# Nanobody variants against a DUF3168 domain-containing protein

The target was a DUF3168 domain-containing protein from Actinomycetes.

Target sequence: MGRRLPRVNALLLAVLRSALAPRVAVGTRIPGRMRYPFVLARRVGGAAPDPRLFYDVALVDVQVWATSDAEAEDIAQQSRGALADAARPPQWAFPGLGHIQHFSEEAAPVDIPSDAEDHGIYRYQATYTLTVRPPRAA

Starting nanobody, numbered sequentially along the chain: EVKLVESGGGLVQPGGSLRLSCAASGFTFRAAPMGWYRQTPGKQRDLVADIKIDDRTYYGDSVKGRFTISRDNTKNTVYLQMNSLKPEDTAVYYCAATDIFDEDGYYWGQGTQVTVSS

The two are predicted to dock like this:
Amino acid sequence: MGRRLPRVNALLLAVLRSALAPRVAVGTRIPGRMRYPFVLARRVGGAAPDPRLFYDVALVDVQVWATSDAEAEDIAQQSRGALADAARPPQWAFPGLGHIQHFSEEAAPVDIPSDAEDHGIYRYQATYTLTVRPPRAA
Amino acid sequence: EVKLVESGGGLVQPGGSLRLSCAASGFTFRAAPMGWYRQTPGKQRDLVADIKIDDRTYYGDSVKGRFTISRDNTKNTVYLQMNSLKPEDTAVYYCAATDIFDEDGYYWGQGTQVTVSS
């Protein structure tokens, strides 16, 4: 009853940090001083179709920075895998945060060319749609 | 307040063993991926071992087969058993933790010195 819709960014952090931390830093904002490798994960869109049904459909952005192209791609694939795995029954449930009920891929991880490659930094970006549900009432 | 306190470092002969401990408080330990890192002067901090919240373990290539990471959620403690120690294992060893519920949840201990020398 009165269940809030999930905090999508907190759930993203919990999933990705469970799979990648502490070696890979994961955040929801670009830090002022980035430590590599780094994954940015955040909601960029989506909407709850009917809030009474206690689920939300979120469009999420996942970006990877690393010091080699192969490492950046590998971490992007690990991130995709972690989100997909967290959504497979039995779903990864996080106290106070909820779980991912469904995962789909809007844009698979792709290389983002940039001037940062002249300084040895490689980037990948992916876009996913997540259906998320709140934690069960105690 | 988060605290990570390493212990168990010291001087040991080649071929010897040490067990490092890291006592943790101030966060939800059972939901924290934990790791051990080491650093020699002039070099970057290197992964030695990490352990995930479901107890999967990963090791750096140079220590695989000799070192074992483990955790005890009842004592909020992570361990590194180091066997068959070599002079190249000499370093400061750091405990690391990630609180997956805290946006700023990356924590490091102060480190403990391990010296492997005849």
């Amino acid at each position: 009853m009165g269940r809030r819709l999930p905090r999508v960014n907190a759930l993203l952090l919990a999933v990705l940090r469970s799979a990648l931390a502490p070696r890979v830093a994961v955040g929801t904002r670009i830090p002022g001083r980035m430590r590599y490798p780094f994954v940015l994960a955040r909601r960029v869109g989506g909407a709850a179709p009917d809030p009474r049904l206690f689920y939300d459909v979120a469009l999420v952005d996942v970006q990877v920075w690393a010091t080699s192209d192969a490492e950046a791609e590998d971490i992007a694939q690990q991130s995709r895998g972690a989100l997909a795995d967290a959504a497979r029954p039995p779903q990864w449930a996080f106290p106070g945060l909820g779980h991912i009920q469904h995962f789909s891929e809007e844009a698979a991880p792709v290389d983002i060319p940039s001037d940062a490659e002249d300084h040895g930094i490689y980037r990948y970006q992916a876009t996913y749609t997540l259906t998320v549900r709140p934690p069960r009432a105690a | 307040e988060v605290k990570l306190v390493e212990s168990g470092g010291g001087l040991v002969q080649p071929g010897g063993s040490l067990r490092l401990s890291c006592a943790a408080s101030g966060f939800t330990f059972r939901a924290a991926p934990m790791g051990w890192y080491r650093q020699t002067p002039g070099k970057q901090r290197d992964l030695v071992a990490d352990i995930k919240i479901d107890d999967r373990t990963y090791y750096g290539d140079s220590v695989k087969g000799r070192f074992t990471i483990s955790r005890d959620n009842t004592k909020n403690t992570v361990y590194l058993q180091m066997n068959s120690l070599k002079p190249e294992d000499t370093a400061v060893y750091y405990c690391a933790a990630t609180d997956i519920f805290d946006e700023d949840g990356y924590y490091w201990g102060q480190g403990t010195q391990v010296t492997v020398s005849s």

All structures and binding outcomes were computed with a model, not measured.

## CDR3 and the neighbouring CDR1 residues

The first round, F101T, was predicted to bind more weakly than the starting nanobody. In CDR3, F101 had rested against target F94 and L97, whereas threonine only grazed target L13 and L97. Binder I100 gained a backbone hydrogen bond to target A14, but this apparently could not make up for the lost aromatic packing.

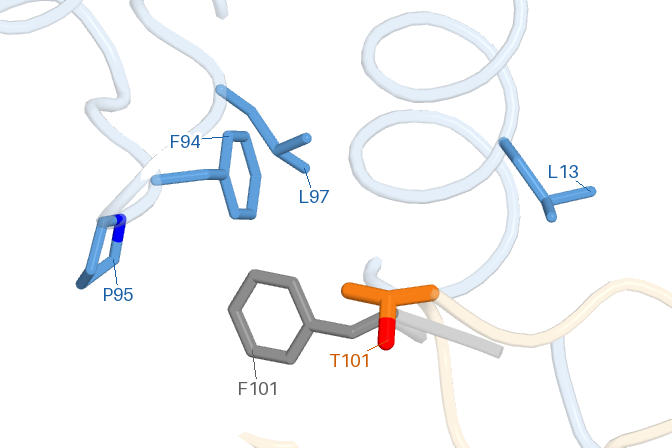
F101T, with the old side chain gray, the new one orange, and target L13, F94, P95 and L97 blue. In every panel, a dashed line is a polar contact in that particular model; only those that persist from model to model count as bonds in the text.

G35E/T98N was predicted to be severely damaging. Binder G35 had lain at the edge of target P22, and T98 had packed against target R17 and A21. The variant could not be placed reliably, so crowding by glutamate and a poor fit for asparagine both remained possible causes.

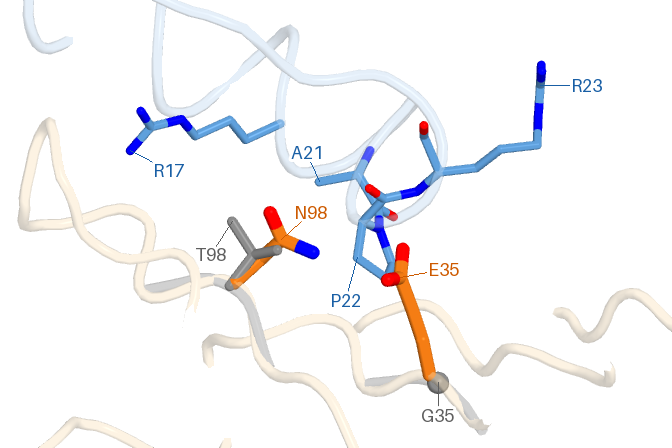
G35E/T98N laid onto the parent pose, near target R17, A21, P22 and R23.

P33K, in CDR1, was far inferior by the score. The proline had sat against target A21, and with lysine the model found no convincing binding arrangement. A long, charged side chain probably suited this close, nonpolar contact poorly.

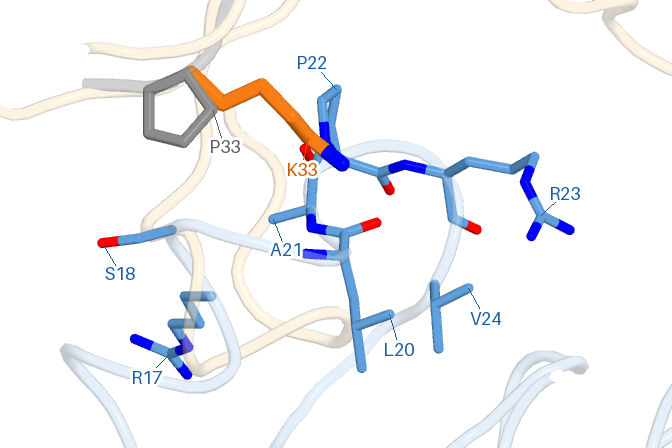
P33K superimposed on the parent pose, beside target R17, S18, A21 and P22.

With M34L/Y106I, predicted binding was much weaker and the complex became uncertain. Binder M34 had only brushed target P22, while Y106 had packed against target R17 and A25 and hydrogen-bonded to R17 and the V26 backbone. Isoleucine lacks both ring and hydroxyl, making it the likelier cause, although the replacements were not separated.

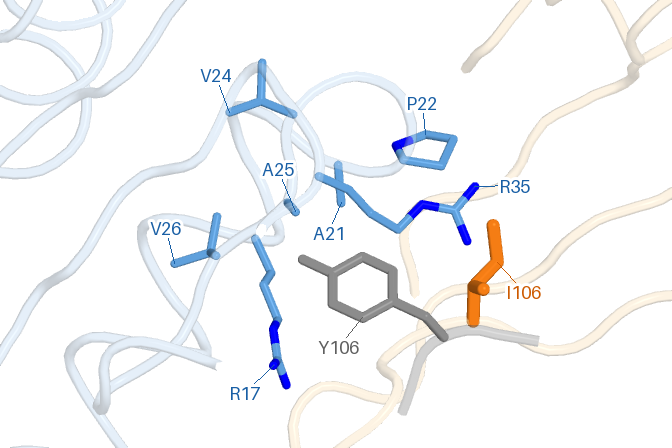
Y106I among target R17, A25, V26 and R35.

## The loop around target R17

The next round, I100L/E103Y, was predicted to be strongly damaging. Binder I100 had nestled against target A14, R17 and F94, while E103 had hydrogen-bonded to target T28 and, through its own backbone, to R17. No dependable geometry emerged to show whether altered branching or the bulky tyrosine mattered more.

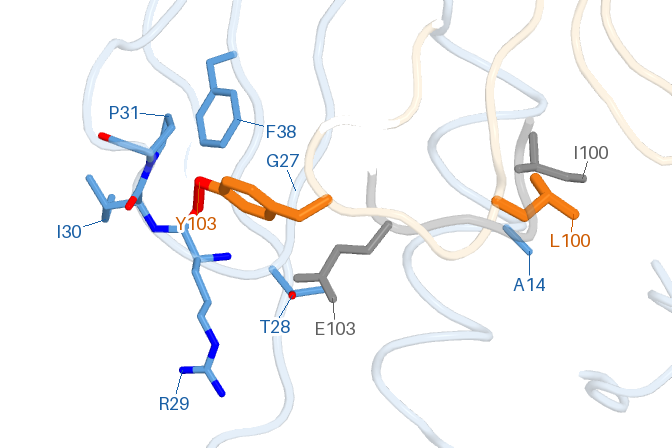
I100L/E103Y with target A14, G27, T28 and R29.

D102E/Y106W was much inferior to the parent sequence by the score, and its placement was unresolved. Binder D102 had held target R17 through its backbone, and Y106 had contacted the same arginine. Both replacements kept the general chemistry but added size, which may have disturbed the loop.

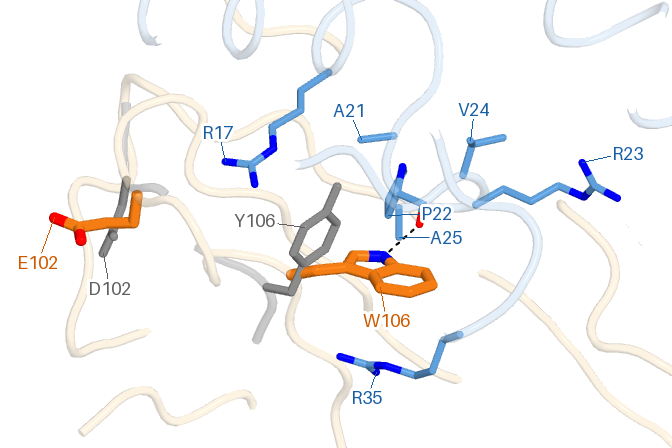
D102E/Y106W near target R17, P22, A25 and R35.

R56Q/E103L was predicted to bind far more weakly, with no trustworthy docked structure. In CDR2, R56 had scarcely reached target S18. Suspicion therefore fell more on E103L, since a leucine side chain cannot hydrogen-bond to target T28.

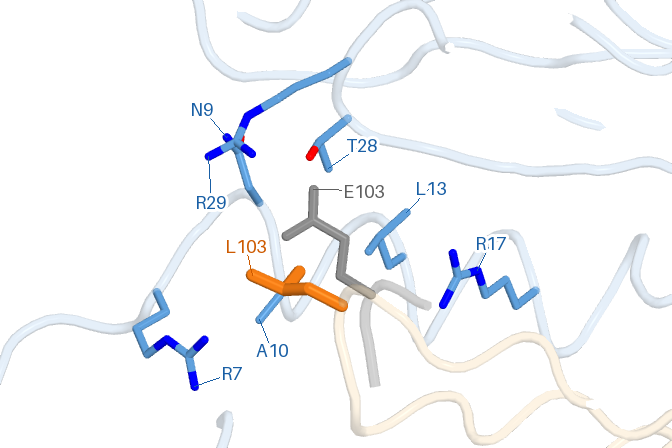
E103L beside target L13, R17, T28 and R29.

The single replacement G105Q was predicted to be highly damaging. Binder G105 had made only glancing contact with target R17, and the variant had no reliable orientation, so contacts explained little. CDR3 may have needed glycine's small size or backbone freedom there.

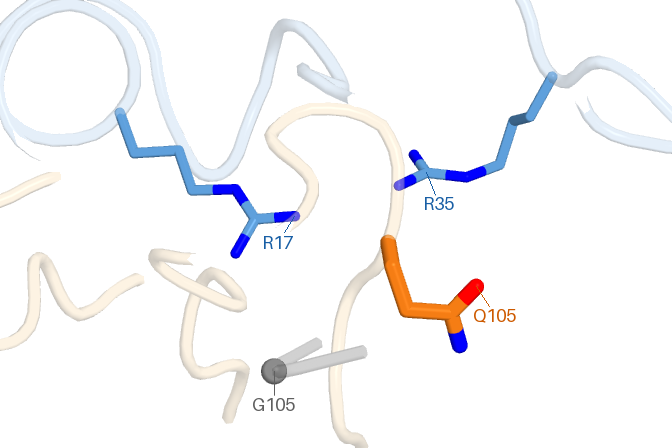
G105Q overlaid on the parent pose, with target R17 and R35.

## CDR1 and the target loop at P95

A31Y was predicted to bind much more tightly, and it became the parent sequence. Binder A31 had made no lasting contact, but tyrosine reached target P95, and binder K52 also gained packing against target A19. The ring probably bridged a gap that alanine was too short to span, offering a flat face to the proline.

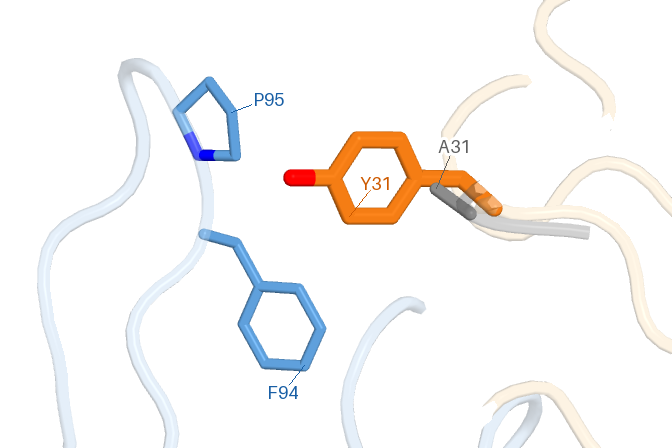
A31Y next to target F94 and P95.

## Polar contacts of CDR2 and CDR3

Against this new parent sequence, D50N/D102K was far inferior by the score. Binder N50 still packed against target P22 but lacked the aspartate's hydrogen bond to the R23 backbone, which binder Y37 now engaged. K102 kept its backbone bond to target R17, yet binder D99 lost its own, and E103 lost packing against target T28 and R29. A more positive binder may have suited this arginine-rich surface poorly, though neither replacement was tested alone.

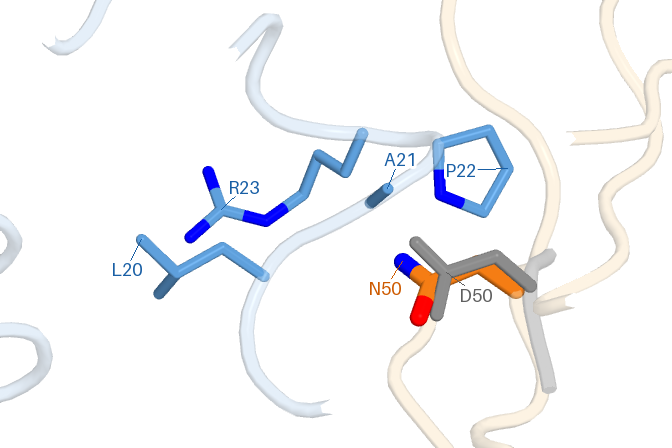
D50N with target L20, A21, P22 and R23.

R56S/Y106W was predicted to be tolerated, with essentially no change, and was not carried forward. Serine gave up faint contacts with target S18 and A19. Tryptophan traded the tyrosine's interactions with target R17 and V26 for packing against P22 and R35. Binder D50 and K52 lost hydrogen bonds to the target backbone, while E103 gained one at target R29. This tolerance pointed toward D102E as the problem in D102E/Y106W, although the parent sequence had changed in between.

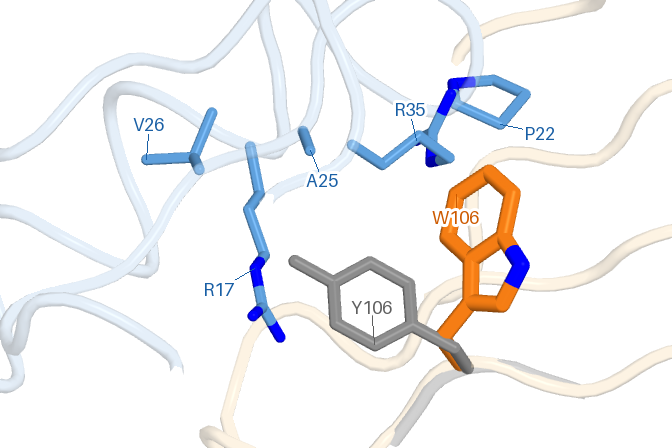
Y106W among target R17, P22, A25, V26 and R35.

Predicted binding was much weaker with E103N. Asparagine preserved the backbone hydrogen bond to target R17 but lost the glutamate's packing along target G27, T28 and R29, together with its hydrogen bonds to T28. The shorter, neutral side chain seemed to lack the reach, and perhaps the charge, for that stretch.

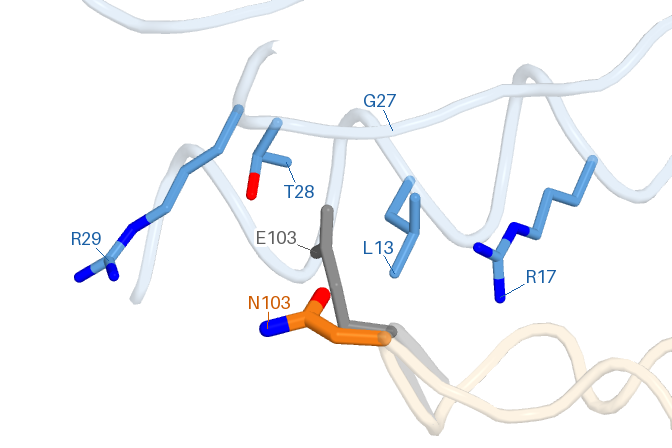
E103N beside target R17, G27, T28 and R29.

## Around target P22

T28D/M34F, both in the binder's CDR1, was superior by the score and was carried forward. Neither threonine nor aspartate at binder position 28 contacted the target consistently, and F34 only skimmed target P22, as methionine had. Binder D50 lost its bond to the target R23 backbone, and K52 its packing against target A19 and L20. The contacts did not explain the gain.

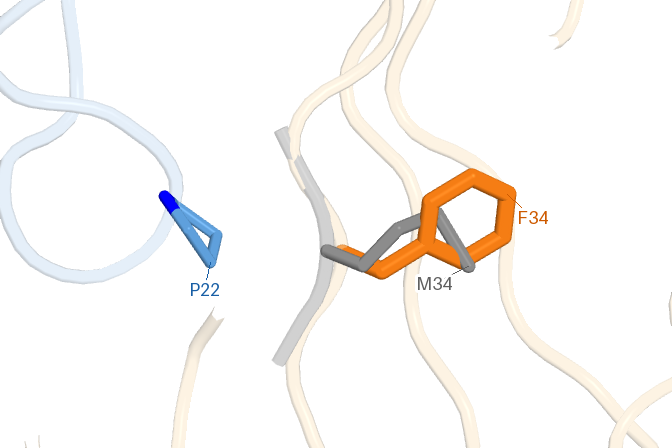
M34F near target P22.

Y58N/T98V was predicted to be advantageous, and both replacements entered the parent sequence. Binder position 58 had no persistent target contact before or after. V98 kept the threonine's packing against target R17 and A21 and added P22. Exchanging a hydroxyl for a methyl plausibly suited this largely nonpolar spot, but a contribution from Y58N could not be excluded.

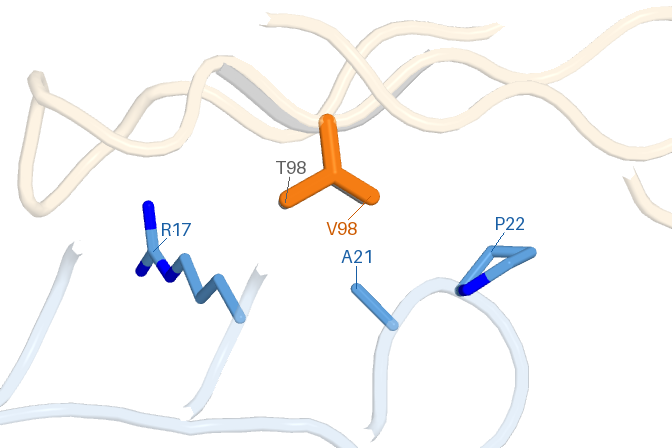
T98V against target R17, A21 and P22.

## The target helix and its flanking loops

I100Q was predicted to bind far more weakly than the updated parent sequence. The isoleucine had packed against target A14 and R17 on the helix and F94 in a nearby loop. The variant could not be docked with confidence, perhaps because a polar amide was a poor match for that hydrophobic contact.

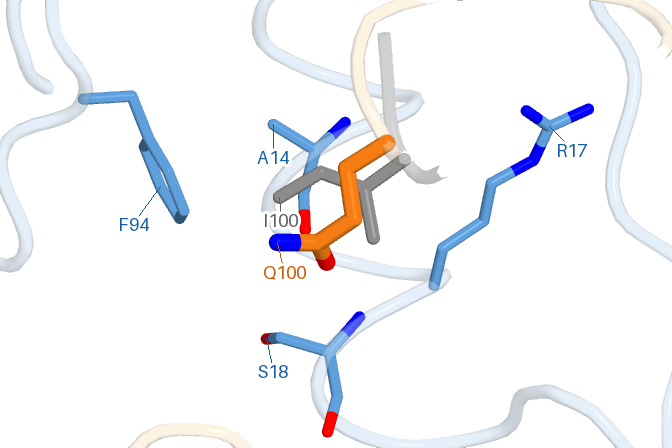
I100Q with target A14, R17, S18 and F94.

In the following round, Y31D/Y106R was predicted to be very damaging, leaving the binding mode undefined. Binder Y31 had covered target F94 and P95, while Y106 had lain against target R17 and A25 and bonded to the V26 backbone. Either a carboxylate beside nonpolar rings or a positive charge near target R17 could have been responsible.

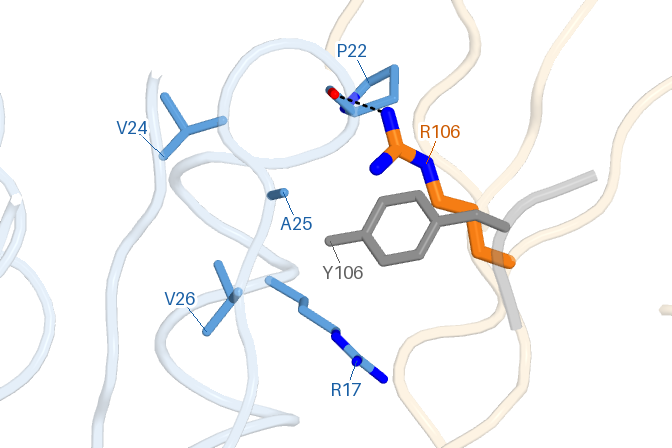
Y106R near target R17, P22, A25 and V26.

By the score, V98Y/E103M was greatly inferior, and it gave no credible complex. Tyrosine may have overfilled the valine's space beside target R17, A21 and P22. Methionine, for its part, could not offer the glutamate's polar contacts around target T28 and R29.

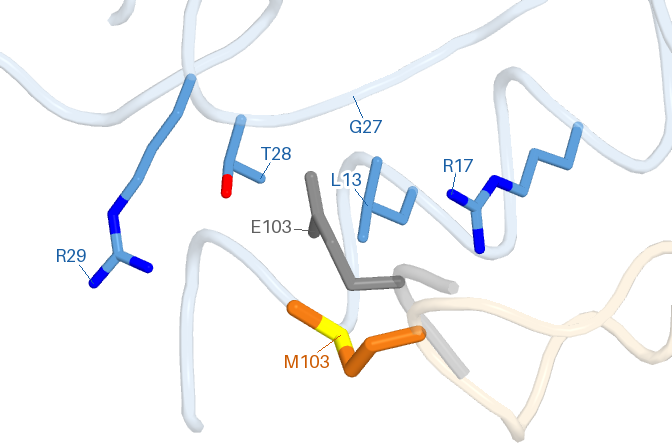
E103M alongside target R17, G27, T28 and R29.

K52V/I100L was predicted to bind much more weakly. Valine lost the lysine's hydrogen bond to the target A21 backbone and merely brushed S18, whereas leucine kept the isoleucine's partners, target A14, R17 and F94. Binder Y37 and Y106 gained packing around target P22, but binder P33, D50 and F101 lost packing against target A21, P22 and A14, respectively. The pattern suggested a shifted interface, which either replacement might have caused.

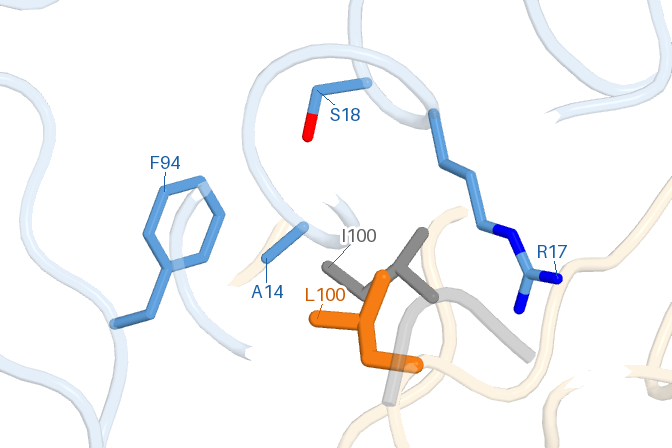
I100L amid target A14, R17, S18 and F94.

## The interface as a whole

The best design carried T28D/A31Y/M34F/Y58N/T98V. It was predicted to bind far more tightly than the starting nanobody, with a confidently modelled interface.

Final sequence: EVKLVESGGGLVQPGGSLRLSCAASGFDFRYAPFGWYRQTPGKQRDLVADIKIDDRTNYGDSVKGRFTISRDNTKNTVYLQMNSLKPEDTAVYYCAAVDIFDEDGYYWGQGTQVTVSS

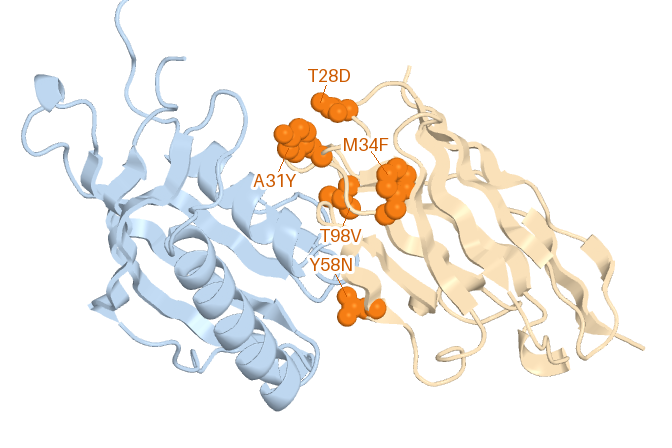
The final complex, with the target pale blue, the binder pale orange and the side chains that differ from the start as orange spheres.

The predictions favored a CDR3 that held target R17 through the backbones of D99, D102 and E103, with glutamate at 103 also reaching target G27 to R29. They favored hydrophobic I100 and aromatic F101 against target A14 and F94, and tyrosine at binder position 31, the clearest single gain, over target F94 and P95. Near target A21 and P22, the preferred binder residues were compact P33 and V98, accompanied by D50 and the hydrogen-bonding K52. Binder position 106 appeared to suit an aromatic ring, either tyrosine or, in one background, tryptophan.

The predictions argued against lysine at binder position 33, polar residues at 100 or 101, a shorter neutral side chain at 103, and glutamine in place of G105. On the less certain evidence of paired replacements, they also disfavored bulk at 35 or 98 and the loss of the aspartates at 50 and 102.